Nanobody design against an SCP2 sterol-binding domain-containing protein from Gammaproteobacteria

Target sequence: MSADEIIEQLKSKFNPEAAQGKDLTFQFMIEGYQNYSLKVKDGTCVIVEGVVNDADVTLSMDKQDFKAMLNKELNAMMALMTGKLRIDGNPLLAMQLSQLFSI

Starting nanobody: EVQLLESGGGLVQPGGSLRLSCAASGRTFSIGMIGWFRQAPGKGREFVATIVWLRGTTYYGDSVKGRFTISRDNSKNTAYLQMNSLRAEDTAVYYCAAASADSDYDFFFLEYKYWGQGTQVTVSS

Computed backbone of the complex, before any changes:
């Protein structure tokens, strides 16, 4: 799955109503792939390639695990328990991804 | 099912310490994380701390970083919250909660399914 396909999948699943009143920045650090940030504010979502300095939470994993999570072969709890997903910041903020995106 | 039983709450002076315990029973093999939340009168529920059960990784809310420590004892299926340098704003009912290691799967779905009944912590001069 290419980077453009992953970004388009995230954009197509975004729920603007769930994002009302939000102001959150999620940083994805994906080893062997593209790093990107996800800015969610007041019903909008912007995806930017690279690393930002002011993310509210950073999620780190490798490319293979990222694909497995998107394909529903690996869930976040399993990934945390096995060390495949590392969160820097408040993990409850990462929970909002499931509310913001229908993945 | 998992059942959670909190203990260790009470009255303490500012600057003091308390240690809360959360004993889990039932299907404890299915626990993915145990955490602590608190609710002060007239306020919403606030995240305090959580520990990933298998790896021991810990996370803290900003208001308690450096003062509170979460730990676990796998052999007793018990999580602990050590609260030091307590302040009046730490006064609340503290709830233990557990998130399942269940393999149901939405991307990043993470839910604390099991909750204790709460234990009162009062910090008063």
């Amino acid at each position: 799955m290419s980077a453009d396909e992953i970004i388009e999948q995230l954009k197509s699943k975004f729920n603007p109503e769930a994002a009302q009143g939000k102001d959150l920045t999620f940083q994805f650090m994906i080893e062997g792939y593209q790093n990107y940030s996800l800015k969610v504010k007041d019903g909008t979502c912007v995806i930017v390639e690279g690393v930002v300095n002011d993310a509210d939470v950073t999620l780190s994993m490798d490319k293979q695990d990222f694909k497995a999570m998107l394909n529903k072969e690996l869930n976040a709890m399993m990934a945390l328990m096995t060390g495949k997903l590392r969160i820097d910041g408040n993990p409850l903020l990462a929970m909002q991804l499931s509310q913001l995106f229908s993945i | 099912e998992v059942q959670l039983l909190e203990s260790g709450g009470g009255l303490v002076q500012p600057g003091g310490s308390l240690r809360l315990s959360c004993a889990a029973s039932g299907r404890t093999f299915s626990i993915g994380m145990i955490g602590w939340f608190r609710q002060a009168p007239g306020k919403g529920r606030e995240f305090v701390a959580t520990i990933v059960w298998l790896r021991g990784t810990t996370y803290y809310g900003d208001s308690v970083k450096g003062r509170f420590t979460i730990s676990r004892d796998n052999s007793k299926n018990t999580a602990y919250l050590q609260m030091n340098s307590l302040r009046a704003e730490d006064t609340a009912v503290y709830y233990c909660a557990a998130a399942s290691a269940d393999s149901d799967y939405d991307f990043f779905f993470l839910e604390y399914k099991y909750w204790g009944q709460g234990t009162q912590v009062t910090v008063s001069s």

The site is largely helical and rich in methionine and leucine. The nanobody's CDR3 places Phe107 and Phe108 among hydrophobic target residues, CDR2 covers the target's Met81 and Ile87, and two framework phenylalanines meet its Leu92. Nanobody numbering is sequential rather than by an antibody scheme. All structures and outcomes here are computed, with no experimental test behind them.

Each step mutates the reference, the best design so far. Mutated positions belong to the nanobody, and the residues they contact belong to the target.

Step 1 puts glutamate in place of Asp102, serine in place of Asp106 and tyrosine in place of Phe108, and ranks lower. The variant has no reliable pose. Both aspartates are peripheral, whereas Phe108 nestles among Phe28, Leu59, Met69, Ala76, Leu85 and Leu97, where a hydroxyl would probably struggle to find a partner.

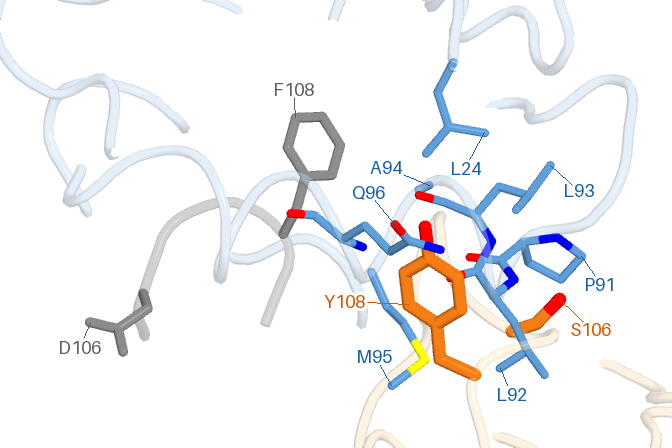
Tyr108 and Ser106 overlaid on the earlier pose near target Leu92 and Met95, with old side chains gray, new ones orange and target residues blue. Here and below, any dashes link polar atoms that lie close in one sampled model; the description keeps to bonds found in a majority of the models.

Step 2, with phenylalanine in place of Tyr105, glutamate in place of Asp106 and tyrosine in place of Phe108, also ranks worse. Its placement is uncertain. Tyr105 lies against Asn75 in the reference, and the other two mutations are conservative, so suspicion again falls on a hydroxyl in the hydrophobic pocket.

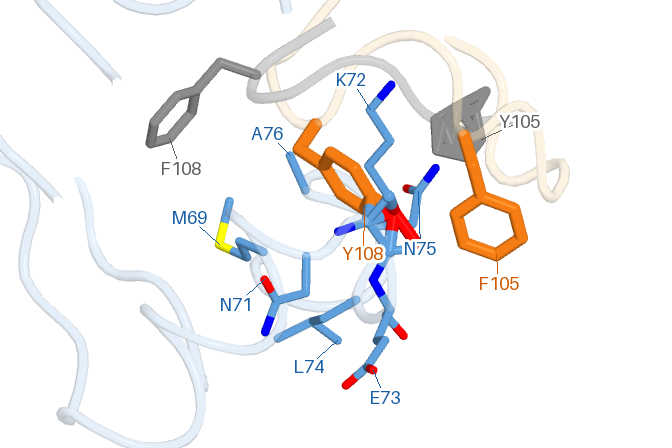
Tyr108 and Phe105 with target Met69, Asn75 and Ala76.

In step 3, proline in place of Ser103, arginine in place of Tyr105 and tyrosine in place of Phe108 are disfavored by the calculation. No dependable pose emerges to show what becomes of Ser103's backbone hydrogen bond to Asn75. Tyr108 is the common thread so far, though it never appears alone.

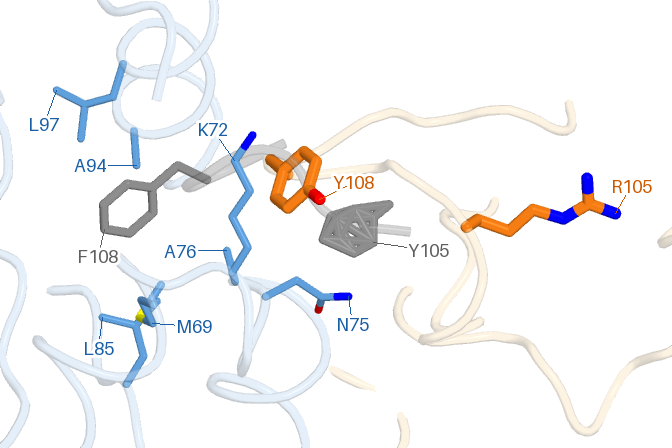
Tyr108 and Arg105 overlaid on the earlier pose, with target Met69, Asn75 and Leu97.

Step 4 tries phenylalanine in place of Tyr59 and serine in place of Tyr105, and is predicted to be harmful. The model cannot place it with confidence. Tyr59 rests on Ile87 and Pro91 and hydrogen-bonds to the Ile87 backbone, which a phenylalanine ring cannot do. Serine also offers Asn75 less surface.

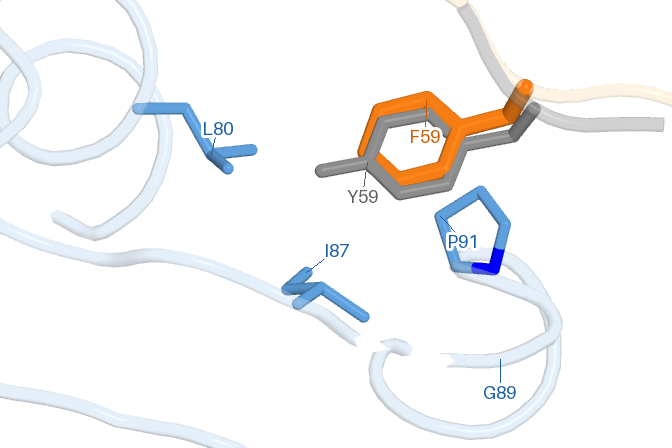
Phe59 with target Leu80, Ile87 and Pro91.

Step 5 combines proline in place of Arg55, phenylalanine in place of Tyr59 and glutamine in place of Ser100, and ranks lower. The pose is again unresolved. Besides removing the hydroxyl at 59, it shortens a side chain that lies along Met81, Thr82 and Gly83, and either loss could matter. Ser100 only grazes Met77.

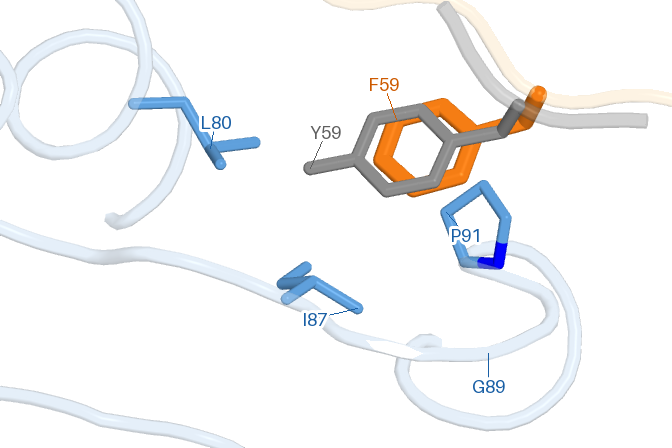
Phe59 beside target Ile87, Gly89 and Pro91.

With isoleucine in place of Arg55, arginine in place of Phe108 and tyrosine in place of Leu110, step 6 ranks worse. It yields no trustworthy contacts. A charge in Phe108's pocket is a likely cost, and tyrosine may fit poorly where Leu110 meets Met77 and Met95. The starting design remains the reference.

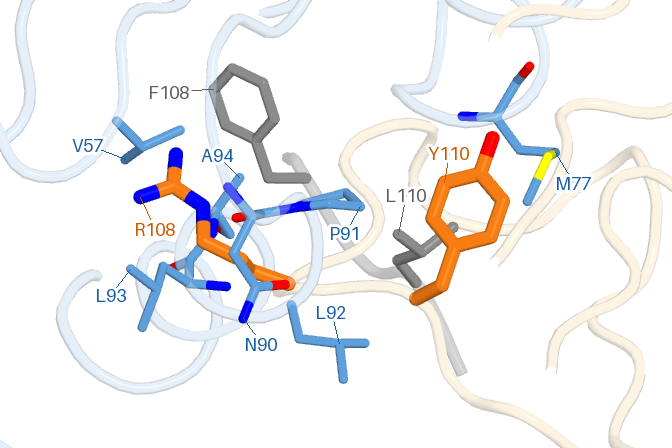
Arg108 and Tyr110 overlaid on the earlier pose, with target Met77, Pro91 and Leu92.

Step 7 makes one mutation, methionine in place of Leu110, and ranks higher. Methionine keeps Met77 and Met95 and adds Ala76, perhaps because an unbranched, flexible chain follows this surface more closely. Elsewhere Val52 gains Leu80, while Ser103 loses its hydrogen bond to Asn75 and Phe107 loses Met69. This design becomes the reference.

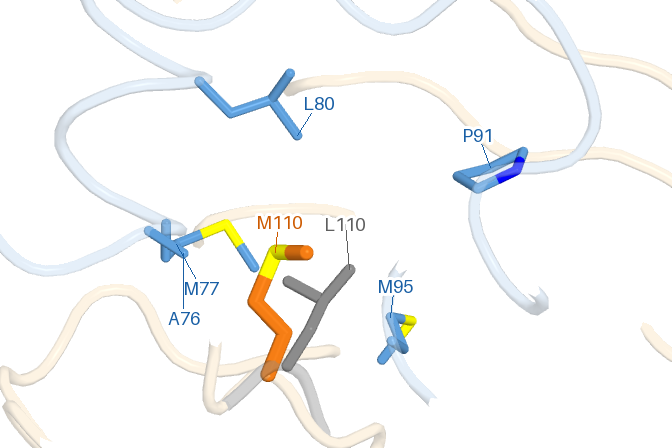
Met110 among target Ala76, Met77 and Met95.

Step 8 brings isoleucine in place of Ala99, proline in place of Ser103 and tryptophan in place of Phe107, and ranks far better. Phe107 touches Leu10, Phe28 and Leu70 in the reference. Tryptophan keeps Leu10 and Leu70, adds Met69, Leu97, Phe101 and Ile103, and hydrogen-bonds to the Phe101 backbone, while its own main chain bonds to that of Ala76. Met110 also gains Leu80.

The larger ring seems to fill the pocket better, with a polar NH as an anchor. Ile99 only brushes Met77 and Met95, and Pro103 has no consistent contact, but either could help shape the loop, so the credit cannot be divided. All three carry forward.

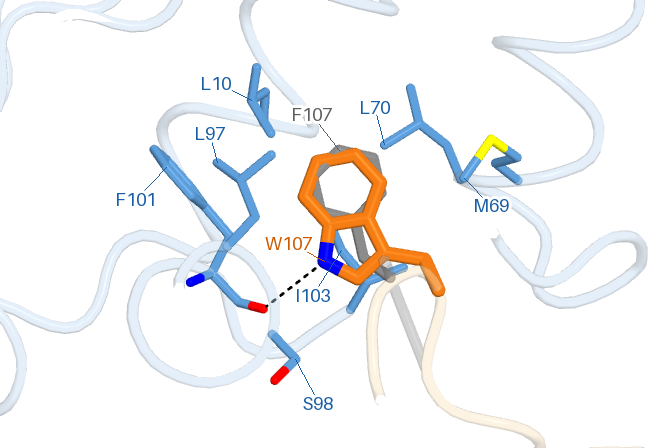
Trp107 with target Leu10, Met69, Leu70, Leu97 and Phe101.

In step 9, isoleucine in place of Leu54 and tryptophan in place of Tyr59 are favored by the calculation. Position 54 contacts Met81 either way. Trp59 retains Ile87, Pro91 and the hydrogen bond to the Ile87 backbone, and extends to Leu80. Unlike phenylalanine, it can still donate that bond, and its broader ring plausibly contributes to the gain. Both mutations join the reference.

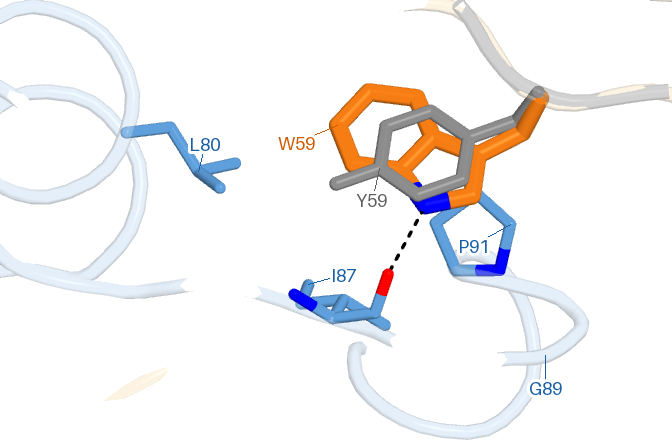
Trp59 against target Leu80, Ile87 and Pro91.

Step 10, isoleucine in place of Ala101, ranks about level. Both side chains touch Met81, and the extra bulk finds no new partner. The reference keeps alanine.

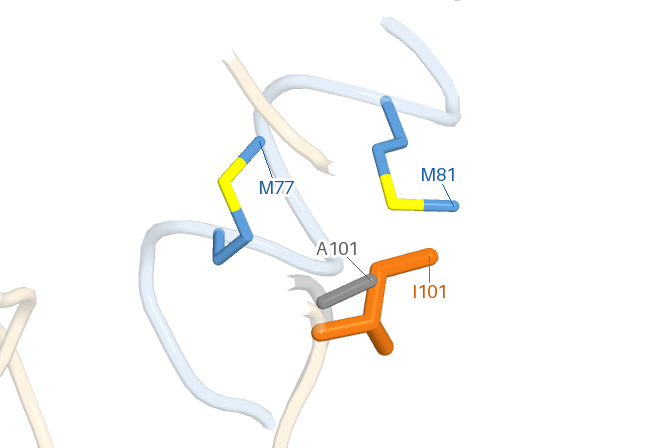
Ile101 near target Met77 and Met81.

Step 11 puts alanine in place of Val52 and glutamate in place of Tyr112, and ranks far lower. No convincing pose results. Alanine may leave a gap where valine covers Leu80 and Met81, and glutamate brings a charge near Leu92 and Met95, which Tyr112 only skims.

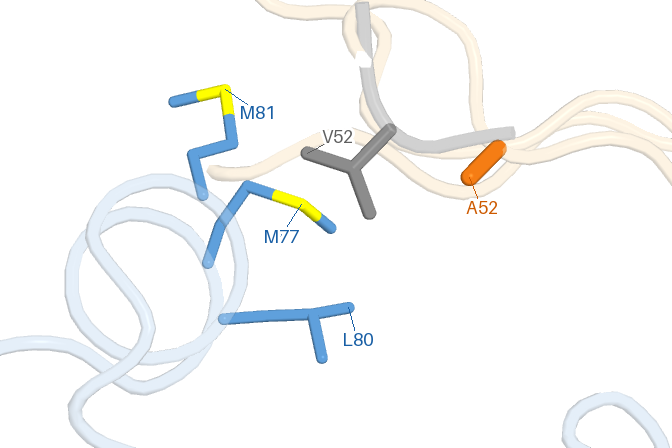
Ala52 with target Met77, Leu80 and Met81.

Glutamate in place of Arg55 and serine in place of Tyr112, in step 12, are strongly disfavored. The docking is uncertain. Glutamate shortens the chain lying over Met81 to Gly83 and reverses its charge. Tyr112 may also matter more than its light contacts suggest.

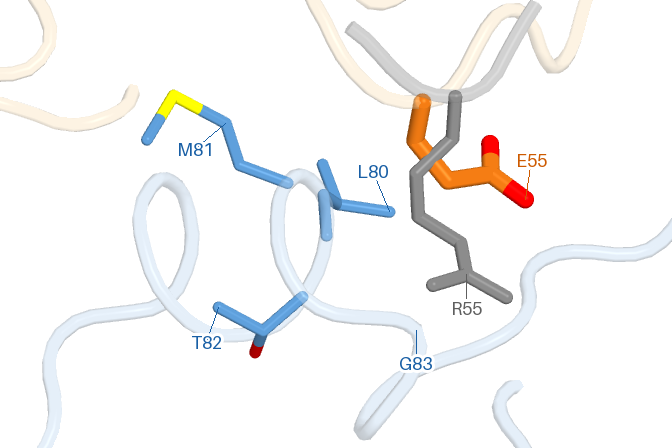
Glu55 beside target Met81, Thr82 and Gly83.

Step 13 has tyrosine in place of Gly32, phenylalanine in place of Arg55 and histidine in place of Tyr105, and ranks much worse. Without a credible pose the cause stays open. Gly32, in CDR1, sits just off Met77 and Met81, where a ring may not fit, and the other mutations alter residues in contact with Met81 and Asn75.

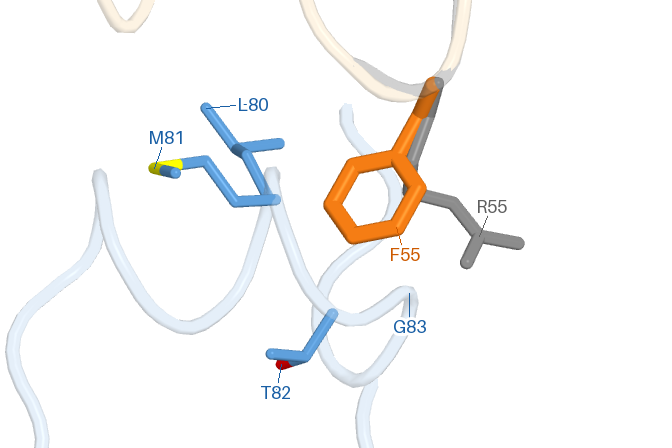
Phe55 overlaid on the earlier pose, with target Met81, Thr82 and Gly83.

Step 14, with lysine in place of Ala101 and glutamine in place of Asp106, is predicted to be very harmful. Lysine still touches Met81, but glutamine leaves Asp106's partner, Lys72, and merely grazes Ile103. Val52 loses Leu80, and Phe108 trades Ala76 for Phe28. Since isoleucine is tolerated at 101, lysine's charge is a likelier problem than bulk. Losing an acid beside Lys72 could also contribute.

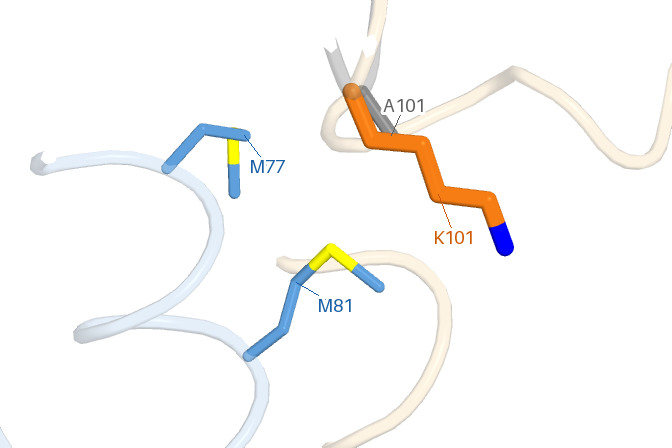
Lys101 near target Met77 and Met81.

Step 15 tests arginine in place of Gly32 alone, and ranks far lower. The model finds no secure pose. This mutation is sufficient for the loss, probably because a long, charged side chain has no room beside Met77 and Met81, or because the loop needs glycine's flexibility.

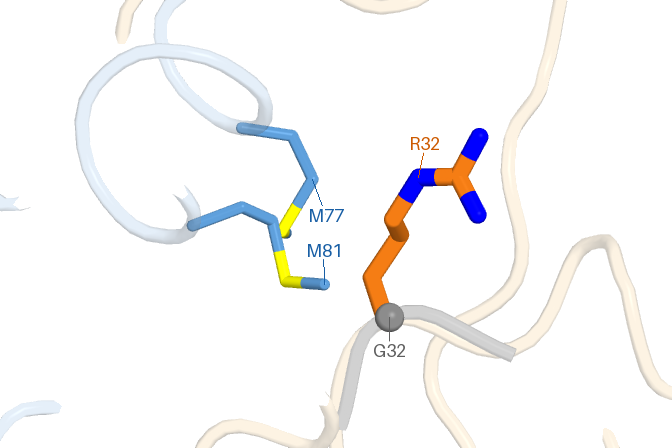
Arg32 with target Met77 and Met81.

In step 16, alanine in place of Gly32, arginine in place of Ser100 and threonine in place of Asp102 rank worse. Alanine now rests on Met77 and Met81, Arg100 stays marginal, and Thr102 preserves the backbone hydrogen bond to Asn75. Trp107, however, loses Phe28 and Met69. Even a methyl at 32 may shift the nanobody, though the contacts do not identify the cause.

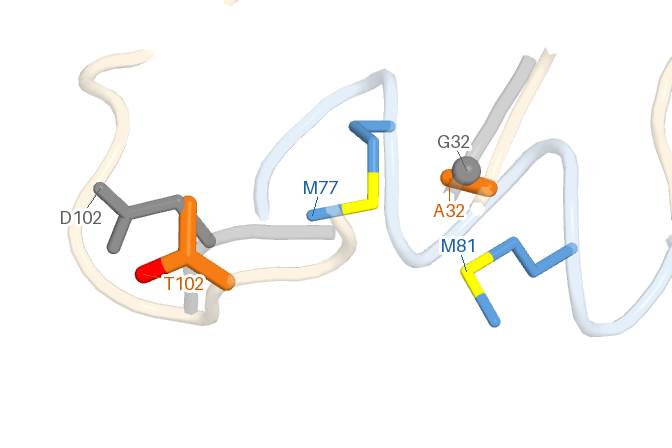
The Ala32 and Thr102 mutations, with target Met77 and Met81.

Step 17 restores tyrosine in place of Trp59 and phenylalanine in place of Trp107, and ranks far worse. Tyrosine keeps the Ile87 hydrogen bond but gives up Leu80. In the reference, Trp107 spans the pocket from Leu10 to Ile103, with its hydrogen bond now to the Leu97 backbone, whereas phenylalanine retains only Ile103. Val52 loses Leu80 and Phe108 loses Ala94. The contacts point mainly to position 107, although the two reversions are not separated.

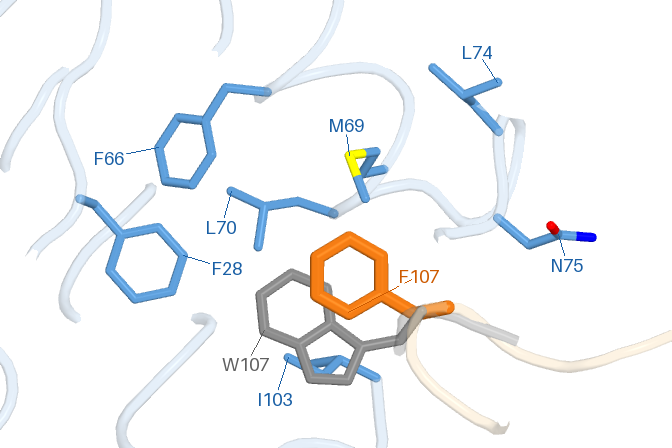
Phe107 with target Phe28, Phe66, Met69, Leu70 and Ile103.

The best design overall comes from step 9. It carries Ile54, Trp59, Ile99, Pro103, Trp107 and Met110, ranks far above the start and has a confidently predicted interface.

Final nanobody: EVQLLESGGGLVQPGGSLRLSCAASGRTFSIGMIGWFRQAPGKGREFVATIVWIRGTTWYGDSVKGRFTISRDNSKNTAYLQMNSLRAEDTAVYYCAAISADPDYDWFFMEYKYWGQGTQVTVSS

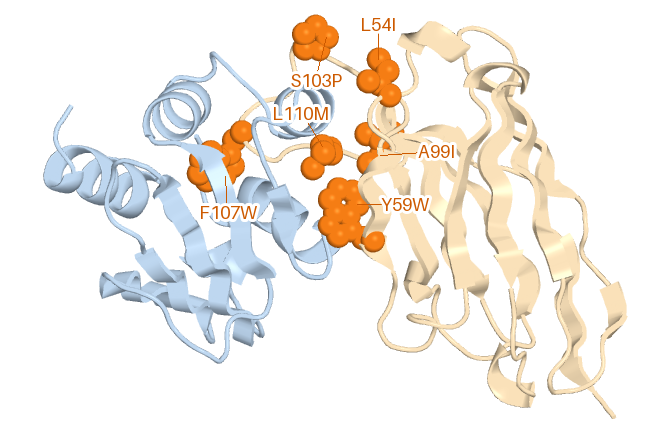
The final complex, with the target pale blue, the nanobody pale orange and side chains that differ from the start as orange spheres.

The predictions favor two aromatic anchors in CDR3: tryptophan at 107, combining broad hydrophobic packing with a hydrogen bond to the target backbone, and phenylalanine at 108, among the target's Leu59, Met69, Leu85 and Leu97. They favor flexible methionine at 110 over the target's Met77 and Met95, and an aromatic hydrogen-bond donor at 59, with tryptophan in the best design. Around these anchors, Val52, Ile54 and Arg55 cover the target's Met81, Phe37 and Phe47 cover its Leu92, and the CDR3 backbone bonds to its Asn75.

The clearest mutation to avoid is arginine at 32, where glycine is the safest choice. On evidence from combined mutations, the calculation also disfavors polar or charged groups at 108, phenylalanine at 59, shrinking Val52, lysine at 101, and replacing Arg55, Tyr105, Asp106 or Tyr112.